Editing a minibinder against an Aneurinibacillus spore coat protein

The starting design is a helical minibinder of 67 residues that lays its first and third helices against the helices of its target, a spore coat protein from Aneurinibacillus (possibly one domain of it). All structures here are computed, and every verdict on binding is a prediction, not a measurement.

Target sequence: MPVTDKQIAEELLAHEKMMVMAYAQTITETSCPELSQGFQQLLNHSIQNVAEVAQVMTASGWTAPRYALPDEIGQVATQASQANRNLQQVVTAWQAAEASSAHTEAKQQAGQ

Starting design: MSLREIMVREFREVSEVISGLSSASDERKRAVEEAEEAFSAADSDSEALEILTEVELSFVSYFRASR

Here is the predicted structure of the unmutated complex.
Amino acid sequence: MPVTDKQIAEELLAHEKMMVMAYAQTITETSCPELSQGFQQLLNHSIQNVAEVAQVMTASGWTAPRYALPDEIGQVATQASQANRNLQQVVTAWQAAEASSAHTEAKQQAGQ
Amino acid sequence: MSLREIMVREFREVSEVISGLSSASDERKRAVEEAEEAFSAADSDSEALEILTEVELSFVSYFRASR
């Protein structure tokens, strides 16, 4: 079934957002500096790609339901602020429990 | 820039990171090359995105599985 360019943009945006979170989590879980640096490069690229996909959608007249706002930068910044707050909590707990490495189990759970 | 161009750039960036790791095995480099061929041959942007996603998640999953 053919998928519209707008649908692809929505999927790519969701993909980039997912990878931002996955790379950030992986960085906090790795003890290898080379892997951490590689994931940090990919994290930075995915953050930039979120903004670029959102800009393509705006320039094309496609307004994704969740990122279709003219303030897509603001929404990305809001999510980045939420991720930063989560990272601050993780860093604090990580420093206290780093030796256990139990955090990587998502603590709670692999969610389902 | 188009959506496909963004995906192509992202695939290249991921491939460069994976292949540039000093611990990258020949097997992993070969797997990335095979995925690049499939990505380049993709008939649709949806298929290209699926291949890109699989490569990135496989890379992340490999690290998480070895923790």

At one end of the interface, the binder's Leu3 and Ile6 meet a largely nonpolar patch that includes the target's Ile8, Val53 and Val56. In the middle, the binder's Arg9, Glu10, Glu13 and Glu56 form hydrogen bonds among the target's His15, Tyr23, His45 and Asn49. At the far end, the binder's Val17, Phe59 and Phe63 cover a hydrophobic surface around the target's Leu35, Phe39 and Leu42. Each trial edits the best design so far and is compared with it; edited residues are always the binder's.

What comes of changing Tyr62 to Met, at a position on the third helix with no steady target contact? Computed binding stays about level, and the edit is not kept. Methionine makes no lasting contact either, which probably explains the indifference.

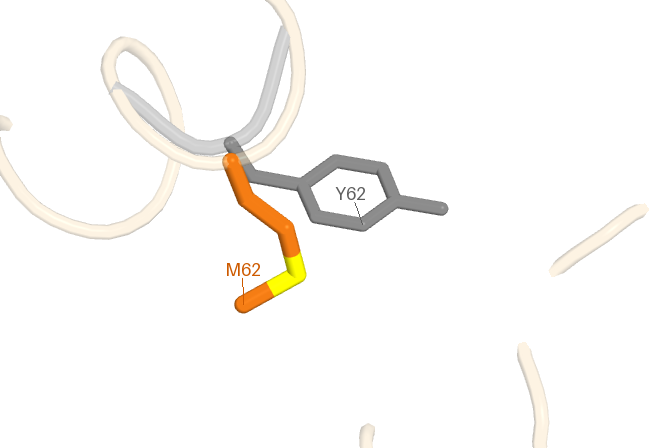
Tyr62 to Met has no target residue near enough to draw; close-ups show old side chains in gray, new ones in orange and target residues in blue. Only one of the repeated predictions is pictured each time, with dashes for its possible hydrogen bonds; the text goes by what most predictions agree on, which may be fewer bonds.

How does the design fare with Met7 to Val, Arg64 to Thr and Arg67 to Tyr? Met7 touches the target's Leu12, Arg64 hydrogen-bonds to the target's Gln25, and Arg67 has no regular partner. The result is a predicted loss. Val7 still reaches Leu12, Thr64 rests on the target's Thr26, and Tyr67 grazes its Leu35. The missing Gln25 bond may matter, though the edits cannot be separated.

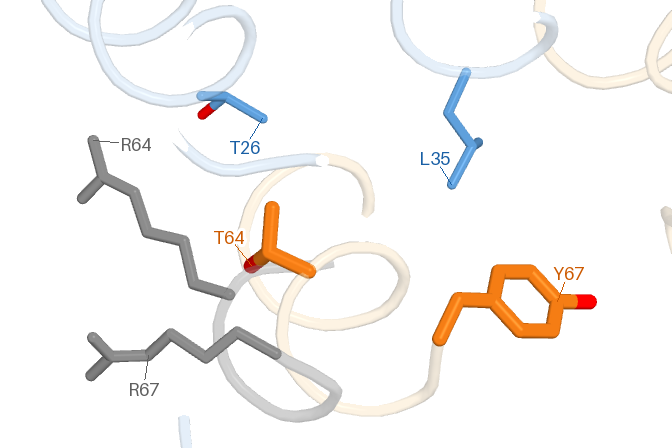
Arg64 to Thr and Arg67 to Tyr are shown with the target's Thr26 and Leu35, the old binder overlaid on the new pose.

What does Leu3 to Phe do, where leucine nestles among the target's Ile8, Ala9, Val56 and Trp62? Predicted binding hardly moves, so leucine stays. The ring keeps those partners and adds the target's Leu12, while the binder's Ile6 loses the target's Glu52 and Val53. The patch seems to accept a larger group without rewarding it.

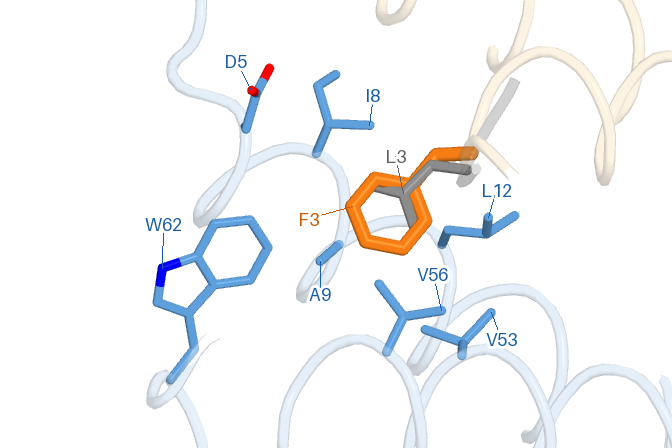
Leu3 to Phe is shown among the target's Ile8, Ala9, Leu12, Val56 and Trp62.

What about Leu3 to Trp, in that same patch, with Ser46 to Phe and Glu56 to Lys? Ser46 skims the target's Val3 and Ile8, and Glu56 hydrogen-bonds to the target's His15 and Tyr23. This variant is a poorer predicted binder. Trp3 bonds to the backbone of the target's Asp5, Phe46 settles on Val3 and Ile8, and Lys56 pairs with the target's Glu16. Despite these additions, the binder's Ile6 and Glu10 lose contacts, perhaps because the bulky rings crowd this end.

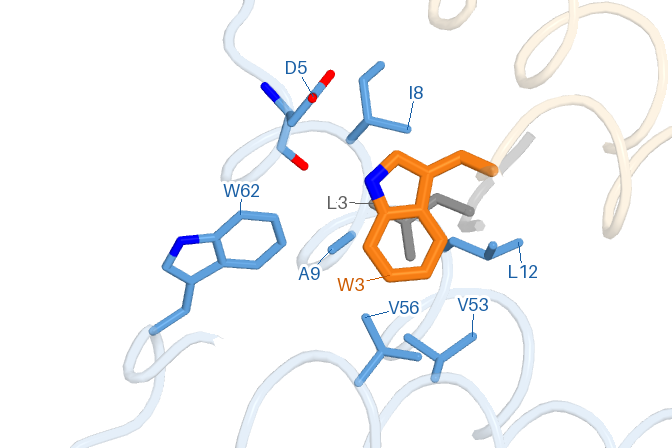
Leu3 to Trp is shown with the target's Asp5, Ile8, Ala9, Val53, Val56 and Trp62.

What follows from Glu13 to Pro, where the glutamate lies against the target's His45 and hydrogen-bonds to it? Computed binding goes down. Proline still touches His45 but cannot make the bond, the pose shifts, and the binder's Arg9 loses its bond to the target's Asn49. Lacking a backbone NH, proline probably disturbs the first helix as well.

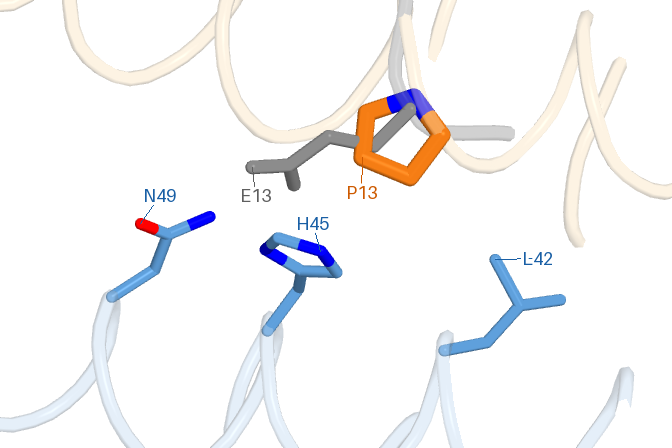
Glu13 to Pro is shown beside the target's Leu42, His45 and Asn49.

How do Met1 to Arg, Glu10 to Tyr and Leu49 to Val play out? Met1 brushes the target's Glu52 and Val56, Glu10 bonds to its His15 and Asn49 while lying near its like-charged Glu16, and Leu49 covers its Glu11, Leu12 and His15. The set is predicted to impair binding. Arg1 makes little contact, Tyr10 bonds to the target's Glu16 and Ser46 instead, and Val49 reaches only Glu11. Relief of the charge repulsion may not repay the lost bonds and thinner packing.

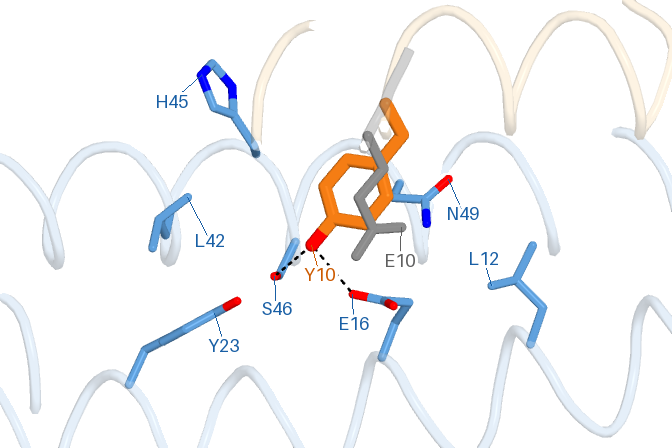
Glu10 to Tyr is shown with the target's Glu16, His45, Ser46 and Asn49.

What happens with Leu52 to His, Leu57 to Met and Phe63 to Lys, all on the third helix? Leu52 is just in reach of the target's His15, Leu57 sits on its Met18 and Met19, and Phe63 on its Leu35 and Phe39. A large predicted loss follows. His52 and Met57 touch the target only lightly. Lys63 forms a salt bridge with the target's Glu29, but brings a charge to Leu35 and Phe39, a surface likely better suited to an aromatic ring.

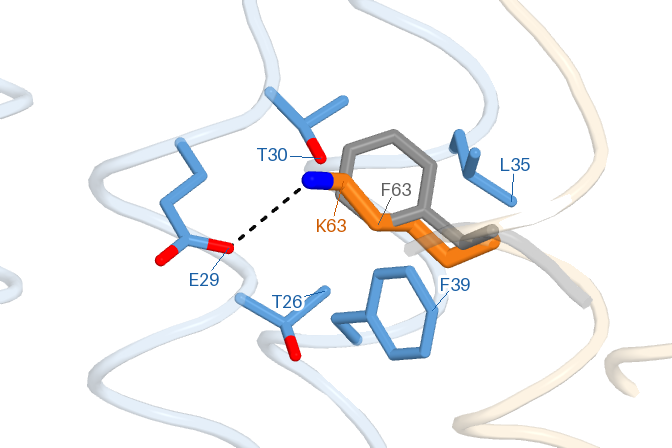
Phe63 to Lys is shown with the target's Glu29, Leu35 and Phe39.

Where do Glu10 to Val, Leu52 to Ile and Val60 to Pro lead? Glu10 bonds to the target's His15 and Asn49, Leu52 grazes that histidine, and Val60 leans on the target's Tyr23. The design is predicted to bind far more weakly. Val10 cannot form side-chain hydrogen bonds, and Ile52 remains peripheral. Pro60 touches the target's Met19, Tyr23 and Thr26, but may distort the third helix, compounding the loss of polar contacts.

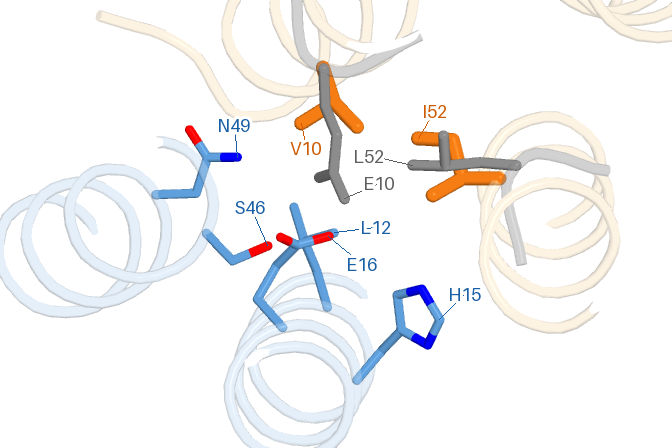
Glu10 to Val and Leu52 to Ile are shown near the target's His15, Glu16 and Asn49.

What is the effect of Ile6 to Leu, Glu10 to Asp and Leu21 to Arg? Ile6 fits against the target's Asn49, Glu52 and Val53, Glu10 bonds to its His15 and Asn49, and the loop residue Leu21 lies on its Glu34 and Leu35. Computed binding goes down sharply. Leu6 loses Asn49, and Arg21 only skims Glu34. Asp10, apparently too short for glutamate's bonds, stays near the target's Glu16, so it may keep the repulsion without the benefit.

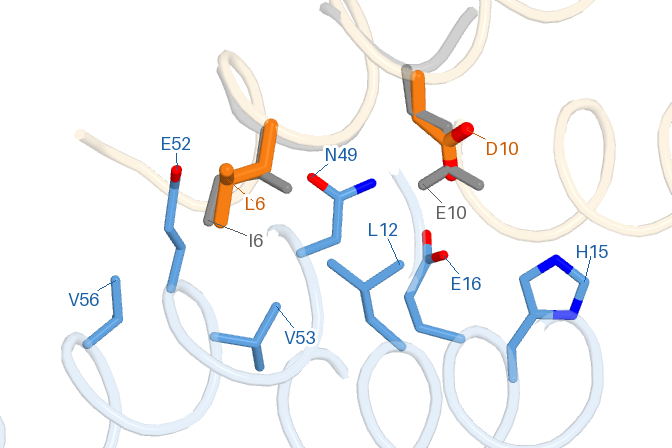
Ile6 to Leu and Glu10 to Asp are shown with the target's His15, Glu16, Asn49, Glu52 and Val53.

What does Glu56 to Thr bring, where the glutamate bonds to the target's His15 and Tyr23 and rests on its Met19? It brings a predicted gain and becomes part of the best design so far. Threonine gives up both bonds but fits against His15 and Met19. Burying a charge is costly, so a small neutral side chain may suit this spot better, especially with the target's acidic Glu16 nearby.

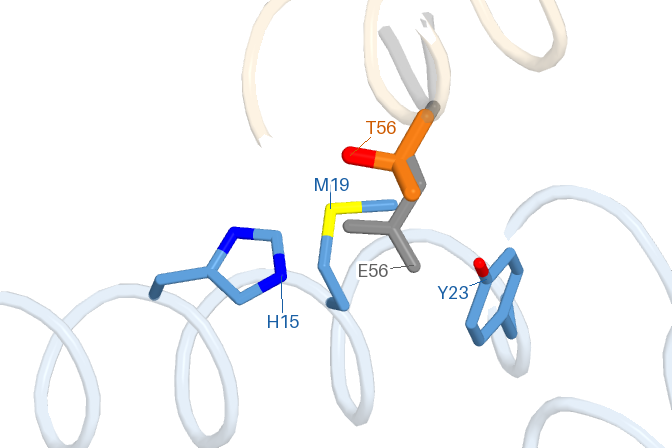
Glu56 to Thr is shown with the target's His15, Met19 and Tyr23.

How does the interface respond to Ile6 to Trp, at the position facing the target's Asn49, Glu52 and Val53? The variant is a much poorer predicted binder. No reliable pose emerges, so its contacts cannot be read. One plausible reason is that the broad indole ring does not fit the space isoleucine fills.

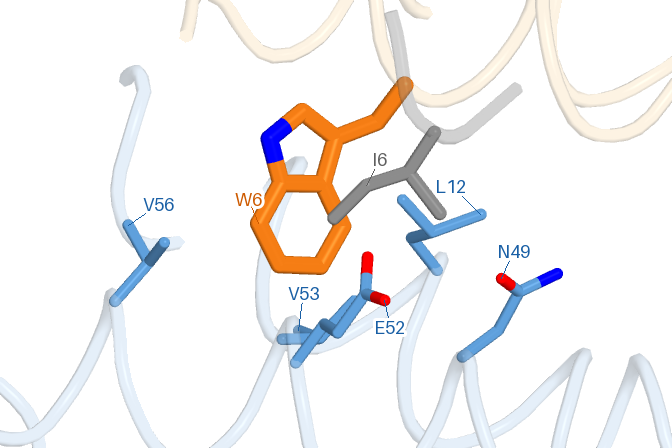
Ile6 to Trp is shown in an uncertain pose near the target's Asn49, Glu52 and Val53.

And what of Ile6 to Phe, Arg9 to Lys and Glu13 to Ser? Ile6 has the partners just named, Arg9 bonds to the target's Asn49 and forms a salt bridge with its Glu52, and Glu13 bonds to its His45. Together they are predicted to impair binding severely. Ser13 keeps the His45 bond, but Phe6 trades Asn49 for the target's Val56, and Lys9 makes neither of arginine's links. The damage probably lies around Asn49 and Glu52.

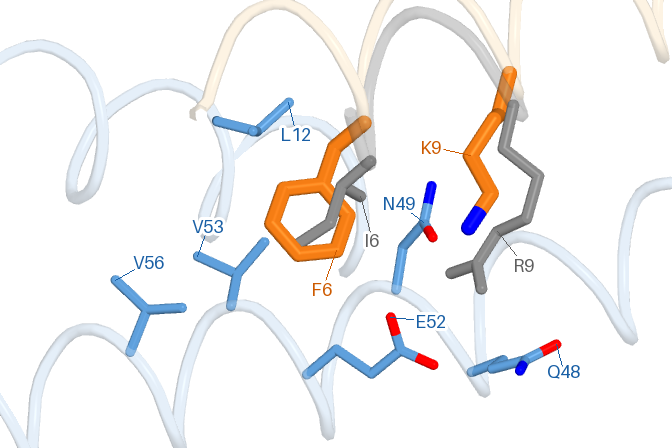
Ile6 to Phe and Arg9 to Lys are shown with the target's Asn49, Glu52, Val53 and Val56.

What results from Glu13 to Asn, Val17 to Phe and Thr53 to Lys? Glu13 bonds to the target's His45, Val17 meets its Gly38 and Leu42, and Thr53 now only brushes its His15. Computed binding goes up, and all three edits are carried forward. Asn13 preserves the bond, Lys53 lies along His15, and Phe17 extends the packing to the target's Leu35 and Phe39. Glycine leaves room for a ring, so fuller hydrophobic cover is a likely contributor, though no edit is tested alone.

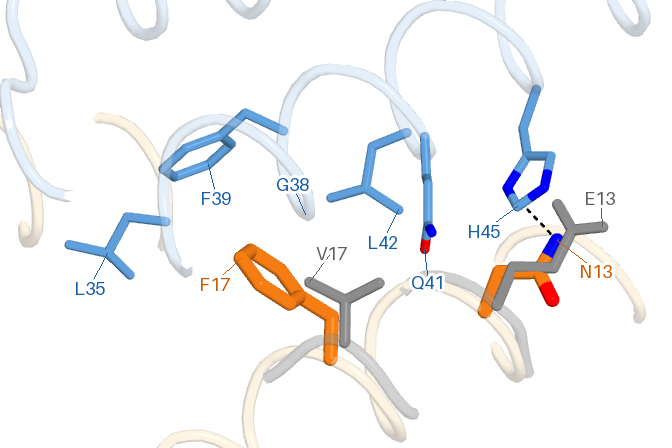
Val17 to Phe and Glu13 to Asn are shown with the target's Leu35, Gly38, Phe39, Leu42 and His45.

How do Phe17 to Met, Asp45 to Ile and Phe63 to Leu compare? Both phenylalanines touch the target's Leu35 and Phe39, while Asp45 rests on its Ile8 near its like-charged Asp5. The predicted loss is large. Ile45 keeps Ile8 and removes the repulsion, but neither Met17 nor Leu63 holds on to Leu35. Uncovering that hydrophobic surface is the likeliest cost.

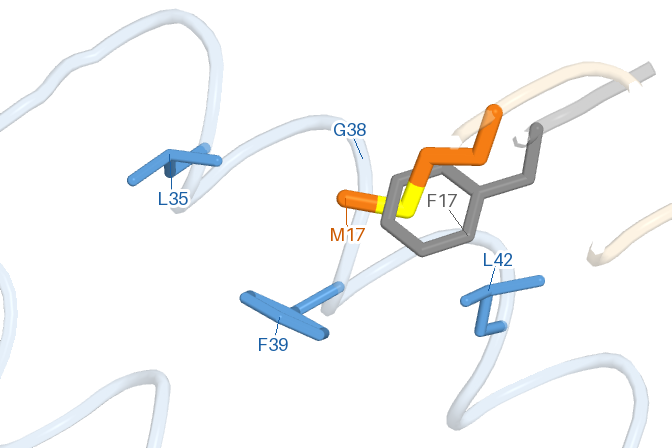
Phe17 to Met is shown with the target's Leu35, Gly38, Phe39 and Leu42.

What do Ile6 to Arg, Asn13 to Ser and Phe63 to Trp produce? Ile6 contacts the target's Asn49, Glu52 and Val53, Asn13 bonds to its His45, and Phe63 covers its Leu35 and Phe39. This design is predicted to bind much more weakly. Arg6 gains a salt bridge to Glu52 but leaves Asn49 and Val53, Ser13 loses the His45 bond, and Trp63 keeps its partners and adds the target's Thr26. The salt bridge seems a poor substitute for isoleucine's fit, although the other edits may share the blame.

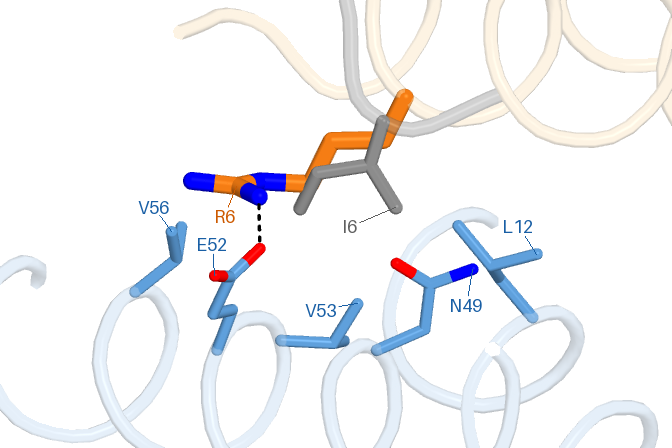
Ile6 to Arg is shown with the target's Asn49, Glu52 and Val53.

What happens after Phe17 to Ile, Leu21 to Ser and Leu49 to Met? Phe17 spans the target's Leu35, Gly38, Phe39 and Leu42, Leu21 touches Leu35, and Leu49 sits on the target's Glu11 and Leu12. The outcome is a poorer predicted binder. Met49 adds the target's Ile8, but Ile17 misses Leu35 and Phe39, and Ser21 only grazes Leu35. Reduced cover of this patch again offers an explanation.

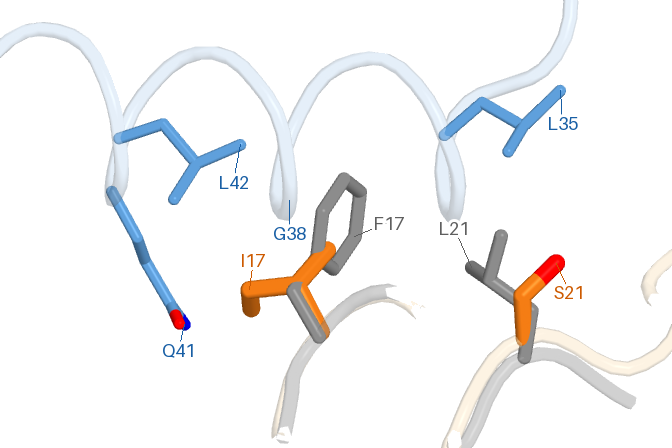
Phe17 to Ile and Leu21 to Ser are shown with the target's Leu35, Gly38, Gln41 and Leu42, the old binder overlaid on the new pose.

How does Leu21 to Ser fare alongside Ser23 to Gln and Phe59 to Ile? Leu21 touches the target's Leu35, Ser23 in the same loop has no steady partner, and Phe59 meets the target's Phe39. The combination is predicted to improve binding and becomes the best design so far. Ser21 again makes slight contact, but Gln23 reaches the target's Cys32 and Leu35, and Ile59 keeps Phe39. Elsewhere, the binder's Thr56 bonds to the target's His15 and Glu10 switches from that histidine to Asn49. Serine may be tolerable here because Phe17 remains and Gln23 helps cover Leu35.

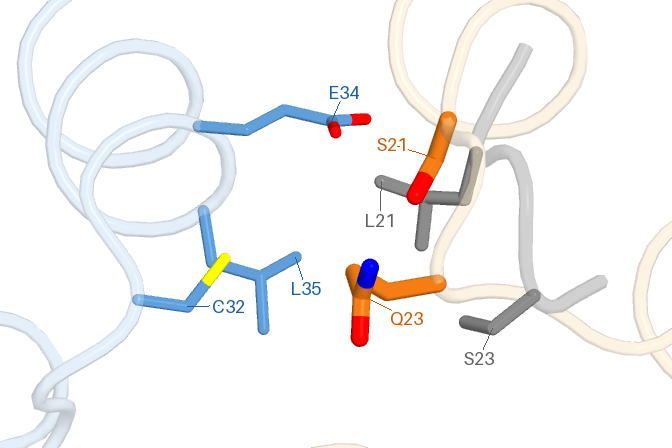
Leu21 to Ser and Ser23 to Gln are shown with the target's Cys32, Glu34 and Leu35.

What changes with Met1 to Pro, Ser2 to Thr and Asp45 to Asn? Met1 skims the target's Glu52 and Val56, Ser2 has no lasting contact, and Asp45 lies on the target's Ile8 near its Asp5. Predicted binding is essentially unchanged, and the edits are dropped. Pro1 and Thr2 behave like the residues they replace, while Asn45 keeps Ile8 without the charge, suggesting that this repulsion costs little.

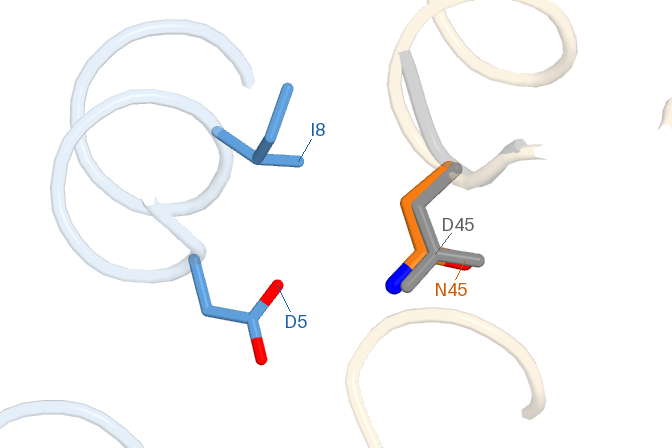
Asp45 to Asn is shown with the target's Asp5 and Ile8.

The best design overall carries Glu13 to Asn, Val17 to Phe, Leu21 to Ser, Ser23 to Gln, Thr53 to Lys, Glu56 to Thr and Phe59 to Ile. It is a far better predicted binder than the start, with a confidently modelled interface in which the binder's Lys53 and Arg64 form salt bridges with the target's Glu11 and Glu29, respectively.

Final design: MSLREIMVREFRNVSEFISGSSQASDERKRAVEEAEEAFSAADSDSEALEILKEVTLSIVSYFRASR

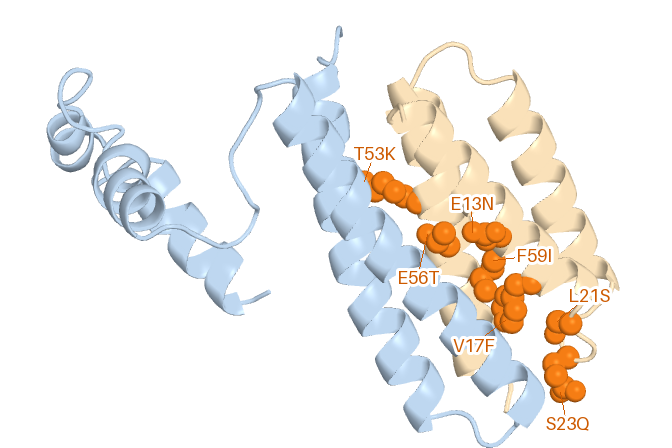
The final complex shows the target in pale blue and the binder in pale orange, with side chains that differ from the start as orange spheres.

The predictions favor a binder that covers the target's Leu35, Gly38, Phe39 and Leu42, with phenylalanines at binder positions 17 and 63, supported by Ile59 and Gln23. At the other end, they favor leucine or phenylalanine at binder position 3 and isoleucine at 6, where every replacement appears in a design with a large predicted loss. In between, they favor the binder's Arg9 and Glu10 bonding to the target's Asn49, a hydrogen-bonding residue such as Asn13 facing the target's His45, and small, neutral Thr56 against the target's His15 and Met19. Most of these preferences come from grouped edits, so individual credit is uncertain.

The predictions disfavor proline within the contacting helices, great bulk at binder position 6, and charged replacements for well-packed hydrophobic residues, even when these add a salt bridge.